# Shaping a nanobody against a HicA toxin

A glutamate flanked by two lysines marks the helical side of this site, and beside it lie strands bearing a serine, a tyrosine and an arginine. The target is a HicA family addiction module toxin from the Parcubacteria group, and the binder is a nanobody (VHH).

Target sequence: MLNKLRNLSGKEIIKFLEKNGFSIYKTHGSHFKMRRVVLTQKQTLTIPVHNFIPKGTLHDIYNQILEYIPGSIELKSFFFTD

Starting nanobody: QVQLQESGGGLVQPGGSLRLSCAASGFTFSDYDMRWYRQAPGEEREFVAFISSIDGSTNYADSVKGRFTISRDNGKNTLYLQMNSLKPEDTAVYFCVAGNPDAPESWGQGTQVTVSS

All structures and effects here are computed predictions, untested by experiment. Numbering is sequential along each chain, with no antibody scheme applied. Each mutant is compared with the template, the best design so far.

At the start, binder F47, F50, T58, N59 and Y60 meet the target helix at K15, E18 and K19. Binder D33 and R35 reach target S23 and nearby backbone, while CDR3 covers target Y25, R35 and V37. Note that each chain has an R35.

## Mutant 1: S52T/G99T

What do threonines at position 52 in CDR2 and 99 in CDR3 do?

Prediction: The effect is negative. Neither original residue holds a steady target contact, and the threonines only graze target E18 and S23, respectively. Although binder N59 gains packing against target K15, the branched side chains may strain their loops for little return.

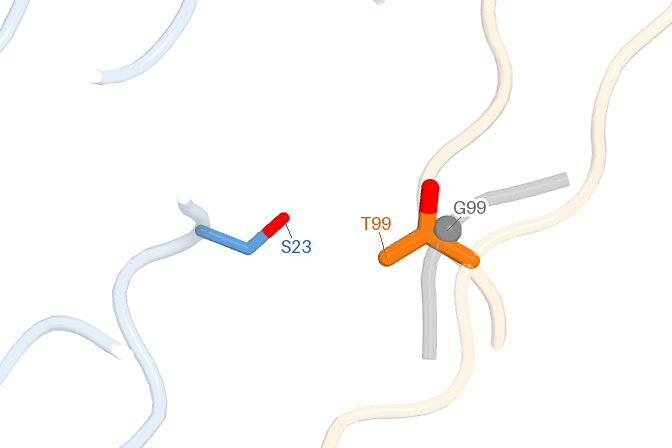
G99T near target S23, with the old residue in gray, the new one in orange and the target in blue. In every panel, a dashed line is a polar contact in that particular model; the text goes by what most predictions agree on, which may be fewer bonds.

## Mutant 2: D33K/E105M

How does the binder fare with lysine in CDR1 and methionine in CDR3 replacing two acids?

Prediction: The effect is strongly negative, and no reliable binding mode emerges. In the template, D33 hydrogen-bonds to target S23, while E105 only brushes target G21. Lysine is longer and cannot accept a hydrogen bond, so it may fit poorly, though either change could be responsible.

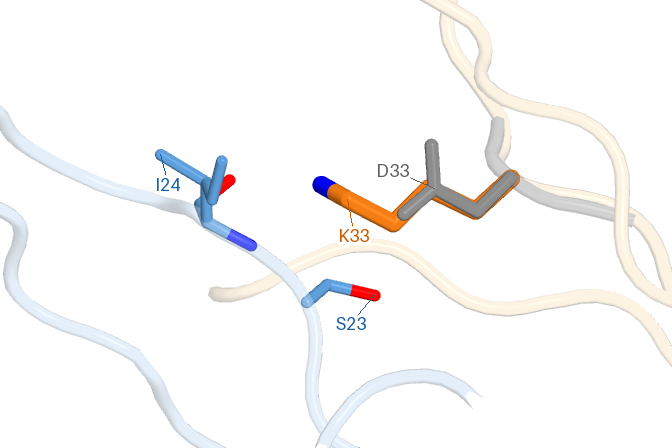
D33K overlaid on the template's pose, beside target S23 and I24.

## Mutant 3: I54Y/D102G

What follows from tyrosine at CDR2 position 54 and glycine at CDR3 position 102?

Prediction: A large negative effect follows, leaving the binder's placement uncertain. Binder I54 has only a glancing contact with target I24, but D102 forms a salt bridge with target R35. Glycine cannot pair with that positive charge, a plausible part of the loss.

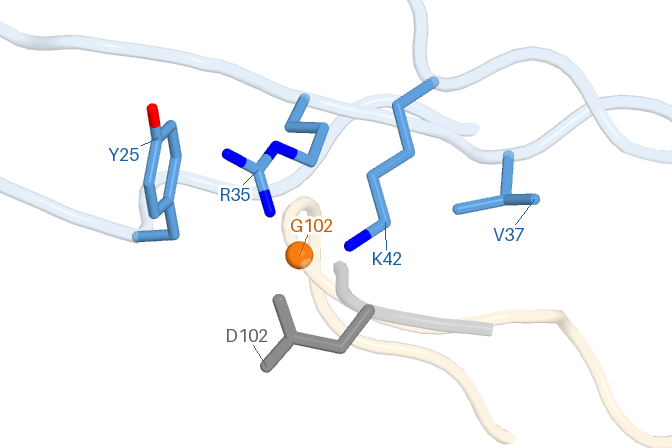
D102G overlaid on the template's pose, with target Y25, R35, V37 and K42.

## Mutant 4: P101G/A103V

What happens when CDR3 trades proline for glycine and alanine for valine?

Prediction: The effect is positive, and this mutant becomes the template. Binder P101 rests against target Y25 and R35, whereas G101 hydrogen-bonds to that arginine through its backbone, perhaps because the loop can now bend differently. V103, like the alanine, hardly reaches target V37.

Elsewhere, binder Y37 gains a hydrogen bond to the backbone of target K19, and N59 settles against target K15. Neither change can be credited alone.

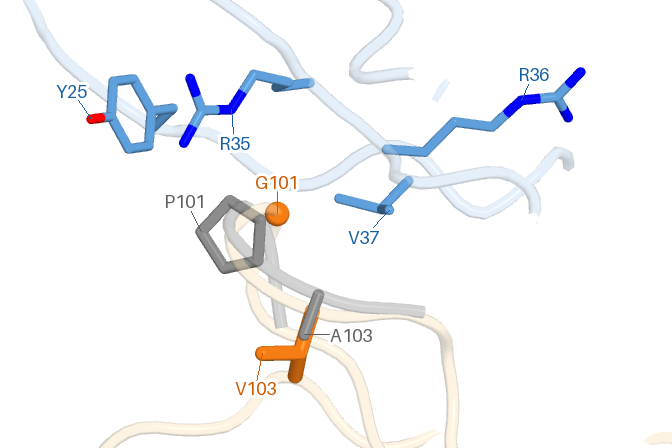
P101G/A103V beside target Y25, R35, R36 and V37.

## Mutant 5: F50L/V103S

How do leucine at CDR2 position 50 and serine at CDR3 position 103 work together?

Prediction: Their effect is strongly negative, with no dependable complex. Binder F50 lies against target E18, and V103 skims target V37. Both changes reduce nonpolar surface, but these contacts do not explain so large a loss.

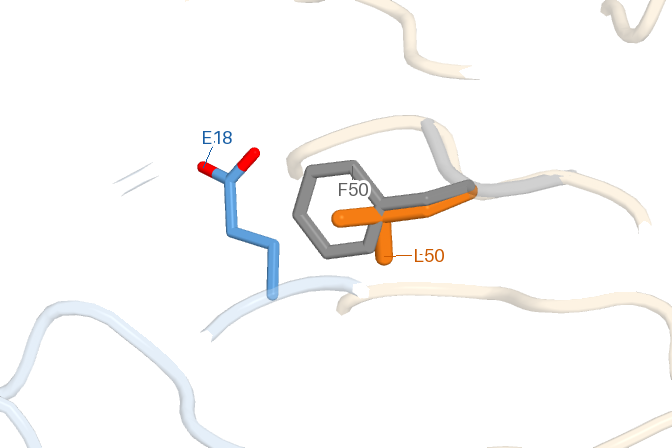
F50L superimposed on the template's pose, next to target E18.

## Mutant 6: R35L/F50Y

What if the CDR1 arginine becomes leucine while the ring at position 50 gains a hydroxyl?

Prediction: The effect is sharply negative, and the binder cannot be placed reliably. Binder R35 hydrogen-bonds to the backbone of target E18 and F22 and lies over G21. Leucine's side chain cannot donate those bonds. Tyrosine may also crowd the spot where F50 meets target E18.

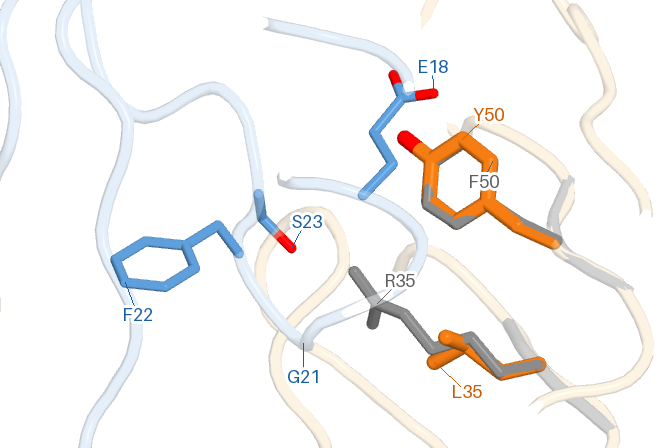
R35L/F50Y overlaid on the template's pose, with target E18, G21, F22 and S23.

## Mutant 7: F50Y/D102R

What does the same tyrosine do alongside arginine at CDR3 position 102?

Prediction: This pair has a large negative effect and yields no convincing arrangement. Binder D102 pairs with target R35, so an arginine would turn attraction into repulsion. Any cost of altering the F50 contact with target E18 cannot be separated from that.

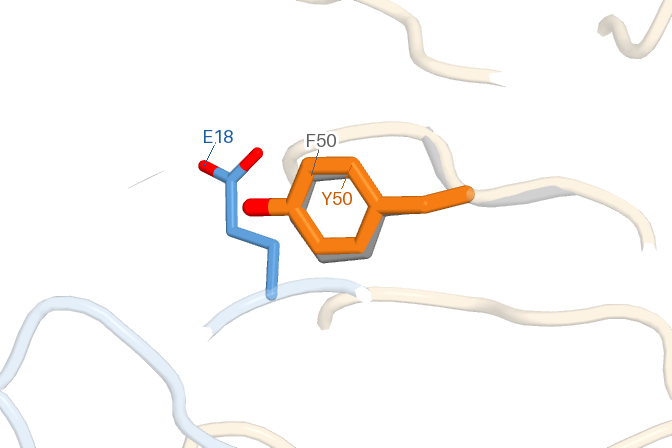
F50Y set onto the template's pose, beside target E18.

## Mutant 8: N59W/D102Y

How does the interface respond to aromatics at CDR2 position 59 and CDR3 position 102?

Prediction: The effect is strongly negative, with the binding mode unresolved. Binder N59 fits against target K15 and K19 and hydrogen-bonds to the K15 backbone. Tryptophan is probably too bulky there, and tyrosine at 102 lacks the charge for a salt bridge with target R35.

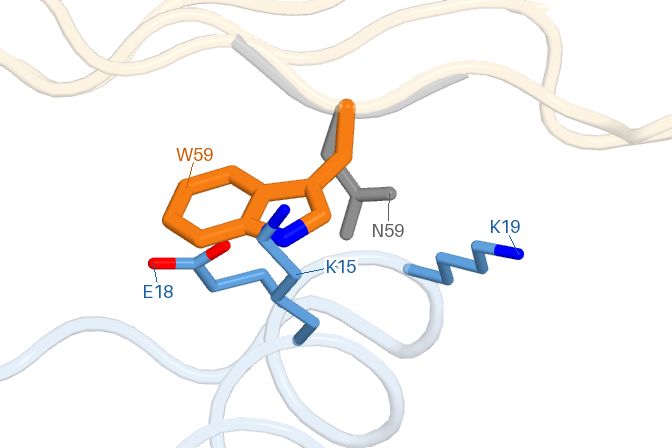
N59W overlaid on the template's pose, among target K15, E18 and K19.

## Mutant 9: D33N/F50L

What comes of a neutral amide at CDR1 position 33 together with leucine at CDR2 position 50?

Prediction: The effect is positive, and both changes enter the template. Binder N33 rests against target S23 in place of the aspartate's hydrogen bond, and L50 keeps the packing against target E18.

Their neighbors shift too. Binder R35 gains a hydrogen bond to target S23, N59 gains one to target E18, and framework D62 forms a salt bridge with target K19, while Y37 loses its bond to that lysine's backbone. Leucine may leave room for this rearrangement, but it also appears in the unfavorable F50L/V103S, so the accompanying change matters.

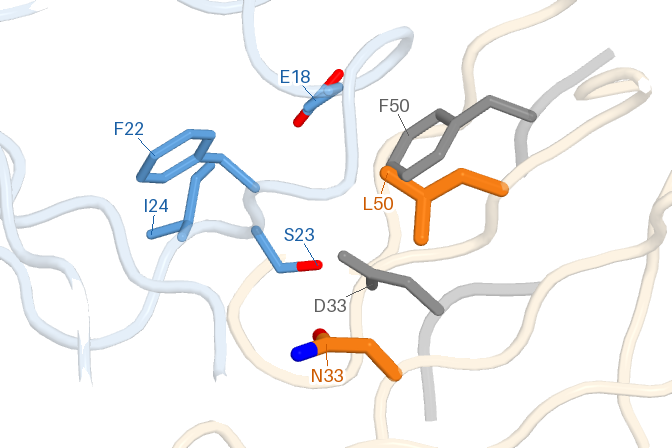
D33N/F50L with target E18, F22, S23 and I24.

## Mutant 10: L50Y/N59Q

What is the result of enlarging two CDR2 residues, to tyrosine and glutamine?

Prediction: The effect is heavily negative, and the modelled complex is unreliable. Binder L50 and N59 both touch target E18, and N59 hydrogen-bonds to it and to the target K15 backbone. Glutamine's extra carbon may misplace the amide, while tyrosine may compete for the same space.

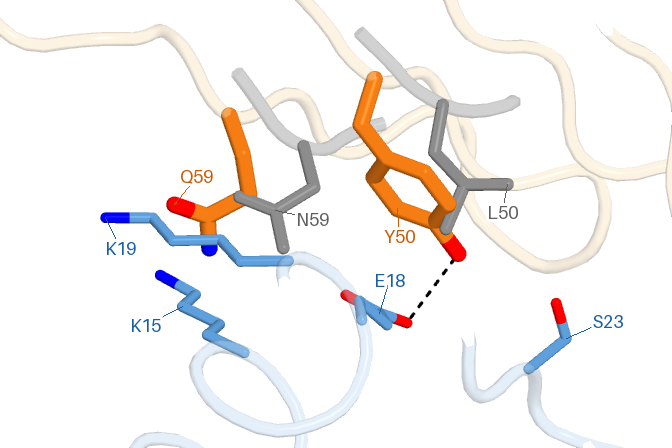
L50Y/N59Q near target K15, E18, K19 and S23.

## Mutant 11: L50F/D55N

What if phenylalanine returns to position 50 while D55, also in CDR2, loses its charge?

Prediction: A strongly negative effect results, without a trustworthy placement. Binder L50 sits against target E18, and D55 only grazes target I24. Earlier templates accommodate F50, so the contacts offer no clear explanation.

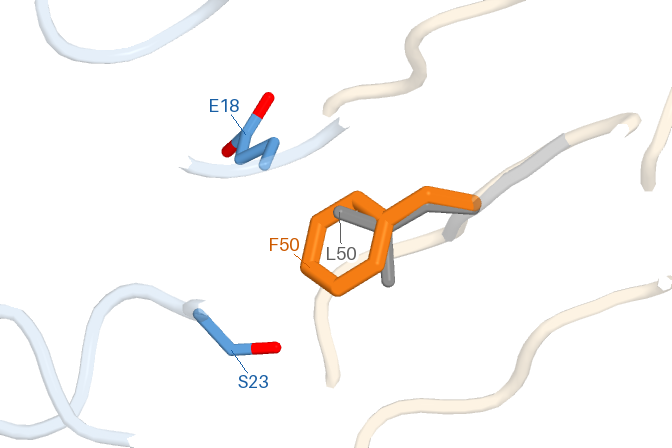
L50F superimposed on the template's pose, with target E18 and S23.

## Mutant 12: I54A/G101I

How does the binder respond to losing an isoleucine in CDR2 and gaining one in CDR3?

Prediction: The effect is large and negative, leaving no clear binding mode. In this template, I54 packs against target I24, which alanine may not reach. Isoleucine at 101 could restrict the loop shape that lets the glycine backbone bond to target R35.

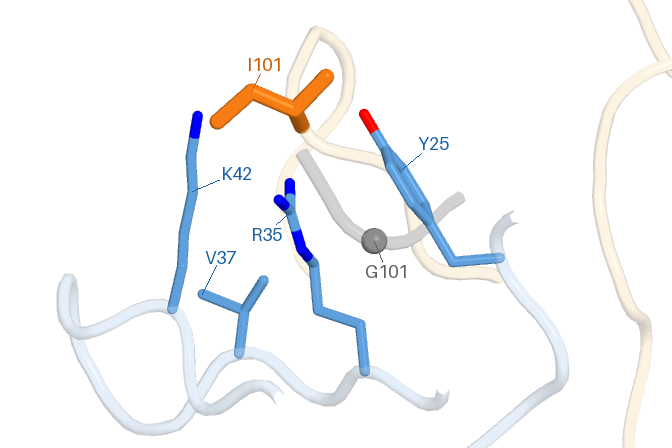
G101I overlaid on the template's pose, near target Y25, R35, V37 and K42.

## Mutant 13: I54M/N59R

What do two long, flexible side chains, methionine and arginine, do in CDR2?

Prediction: They have a strongly negative effect, and the binder's position becomes uncertain. Methionine preserves the nonpolar character that I54 presents to target I24. Arginine seems the likelier problem, replacing a compact amide with a long, positive side chain near target K15 and K19.

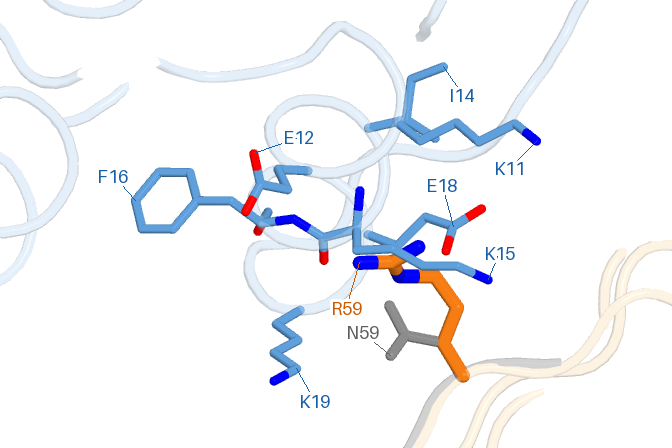
N59R set onto the template's pose, with target residues including K15, E18 and K19.

## Mutant 14: S57A/N59R

What happens when that arginine is paired with alanine at CDR2 position 57?

Prediction: Again the effect is strongly negative, with no credible complex. Binder S57 makes only faint contact with target K15 and E18, whereas N59 hydrogen-bonds to both. Two losses sharing N59R point toward the arginine, though it is not tested alone.

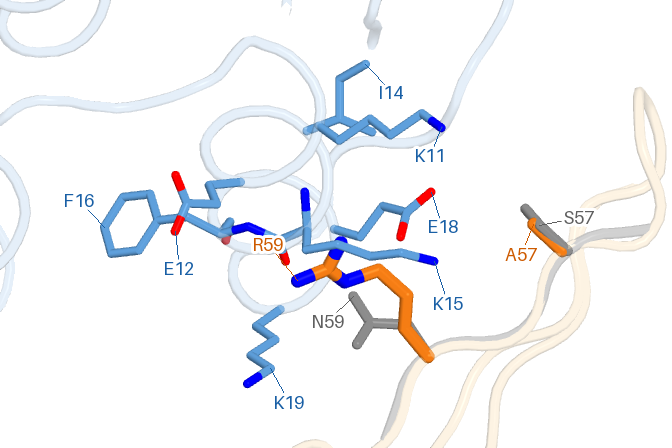
S57A/N59R overlaid on the template's pose, with target residues including K15, E18 and K19.

## Mutant 15: L50F/G101P

What follows from restoring the starting residues at positions 50 and 101?

Prediction: The effect is sharply negative, and no placement is dependable. The changes alter the L50 contact with target E18 and stiffen the backbone where G101 bonds to target R35. Both restored residues fit in the starting nanobody, so their value seems to depend on context, here binder N33 and V103.

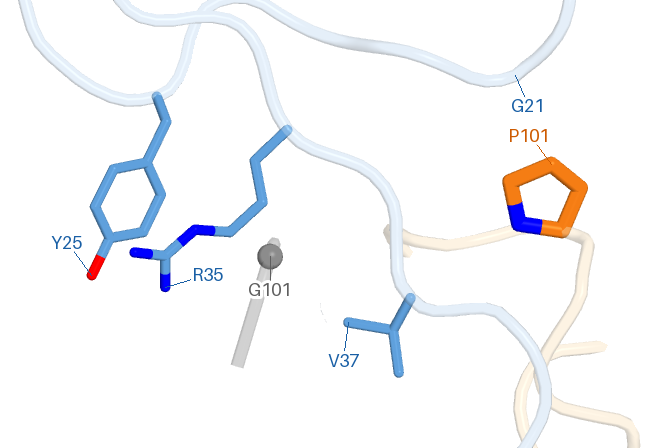
G101P superimposed on the template's pose, with target G21, Y25, R35 and V37.

## Mutant 16: S57G/G101I

What if CDR2 gains a glycine while CDR3 exchanges one for isoleucine?

Prediction: This has a large negative effect, with the binding geometry in doubt. Binder S57 scarcely meets target K15 and E18, although glycine could loosen its loop. As in I54A/G101I, a branched residue may disturb the backbone bond from position 101 to target R35.

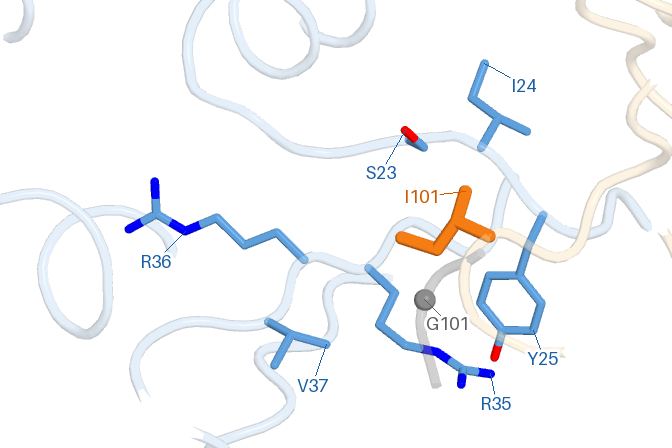
G101I with target residues including Y25, R35 and V37.

## Mutant 17: I54F/V103L

How do larger hydrophobic residues fare at CDR2 position 54 and CDR3 position 103?

Prediction: The effect is negative. Binder F54 keeps the contact with target I24 and adds T27, while L103, like valine, only brushes target V37. However, two hydrogen bonds disappear, from binder G101 to target R35 and from binder D102 to target Y25. The added packing apparently does not make up for them.

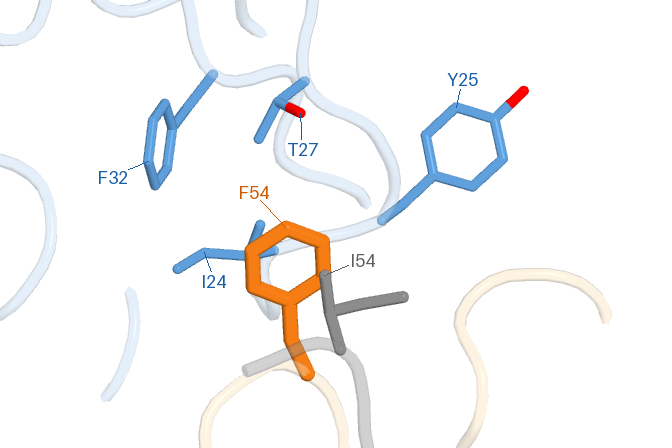
I54F beside target I24, Y25, T27 and F32.

## Mutant 18: R35M/T58V

What do nonpolar replacements do at CDR1 position 35 and CDR2 position 58?

Prediction: Their effect is strongly negative, and no reliable complex emerges. Binder T58 bonds to target K15 through its backbone, which valine retains. Methionine is more suspect, since it cannot reproduce the arginine's hydrogen bonds to target S23 and the backbone of E18 and F22.

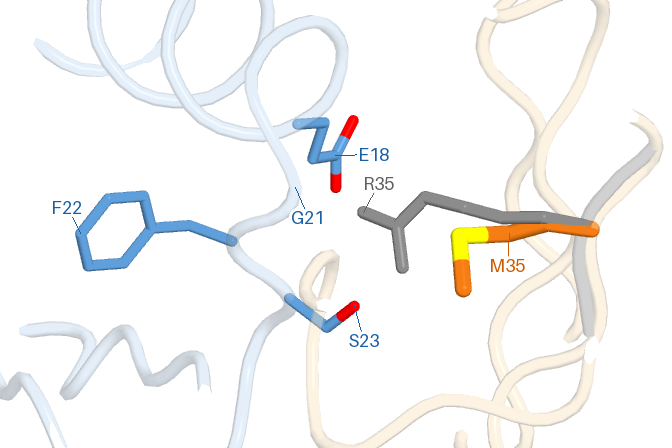
R35M overlaid on the template's pose, with target E18, G21, F22 and S23.

## The design with D33N/F50L/P101G/A103V

Mutant 9 is the best design overall. Relative to the start, the predicted effect of its four changes is strongly positive, and its interface is modelled with moderate confidence.

Final nanobody: QVQLQESGGGLVQPGGSLRLSCAASGFTFSDYNMRWYRQAPGEEREFVALISSIDGSTNYADSVKGRFTISRDNGKNTLYLQMNSLKPEDTAVYFCVAGNGDVPESWGQGTQVTVSS

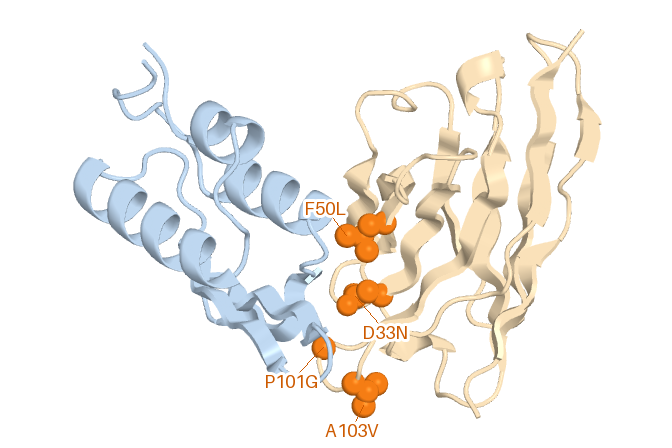
The whole final complex, with the target in pale blue, the binder in pale orange and side chains that differ from the start as orange spheres.

## What this target wants from a binder

Along the target helix, the predictions favor a compact asparagine at binder position 59, bonding to target E18 and the K15 backbone. Leucine at 50, in combination with N33, packs against target E18. Framework F47 and D62 offer target K19 a ring to lie against and a counter-charge.

In the middle of the site, they favor arginine at binder position 35 as a hydrogen-bond donor to the target backbone and S23, with N33 against that serine and I54 against target I24. In CDR3, they favor a flexible glycine at 101 and an acidic aspartate at 102 to engage target R35 and Y25, with P104 covering target V37.

Because the changes come in pairs, single-position lessons remain inferences. Within that limit, the predictions argue against nonpolar residues at binder position 35, tyrosine at 50, larger side chains at 59, isoleucine at 101 and loss of the negative charge at 102.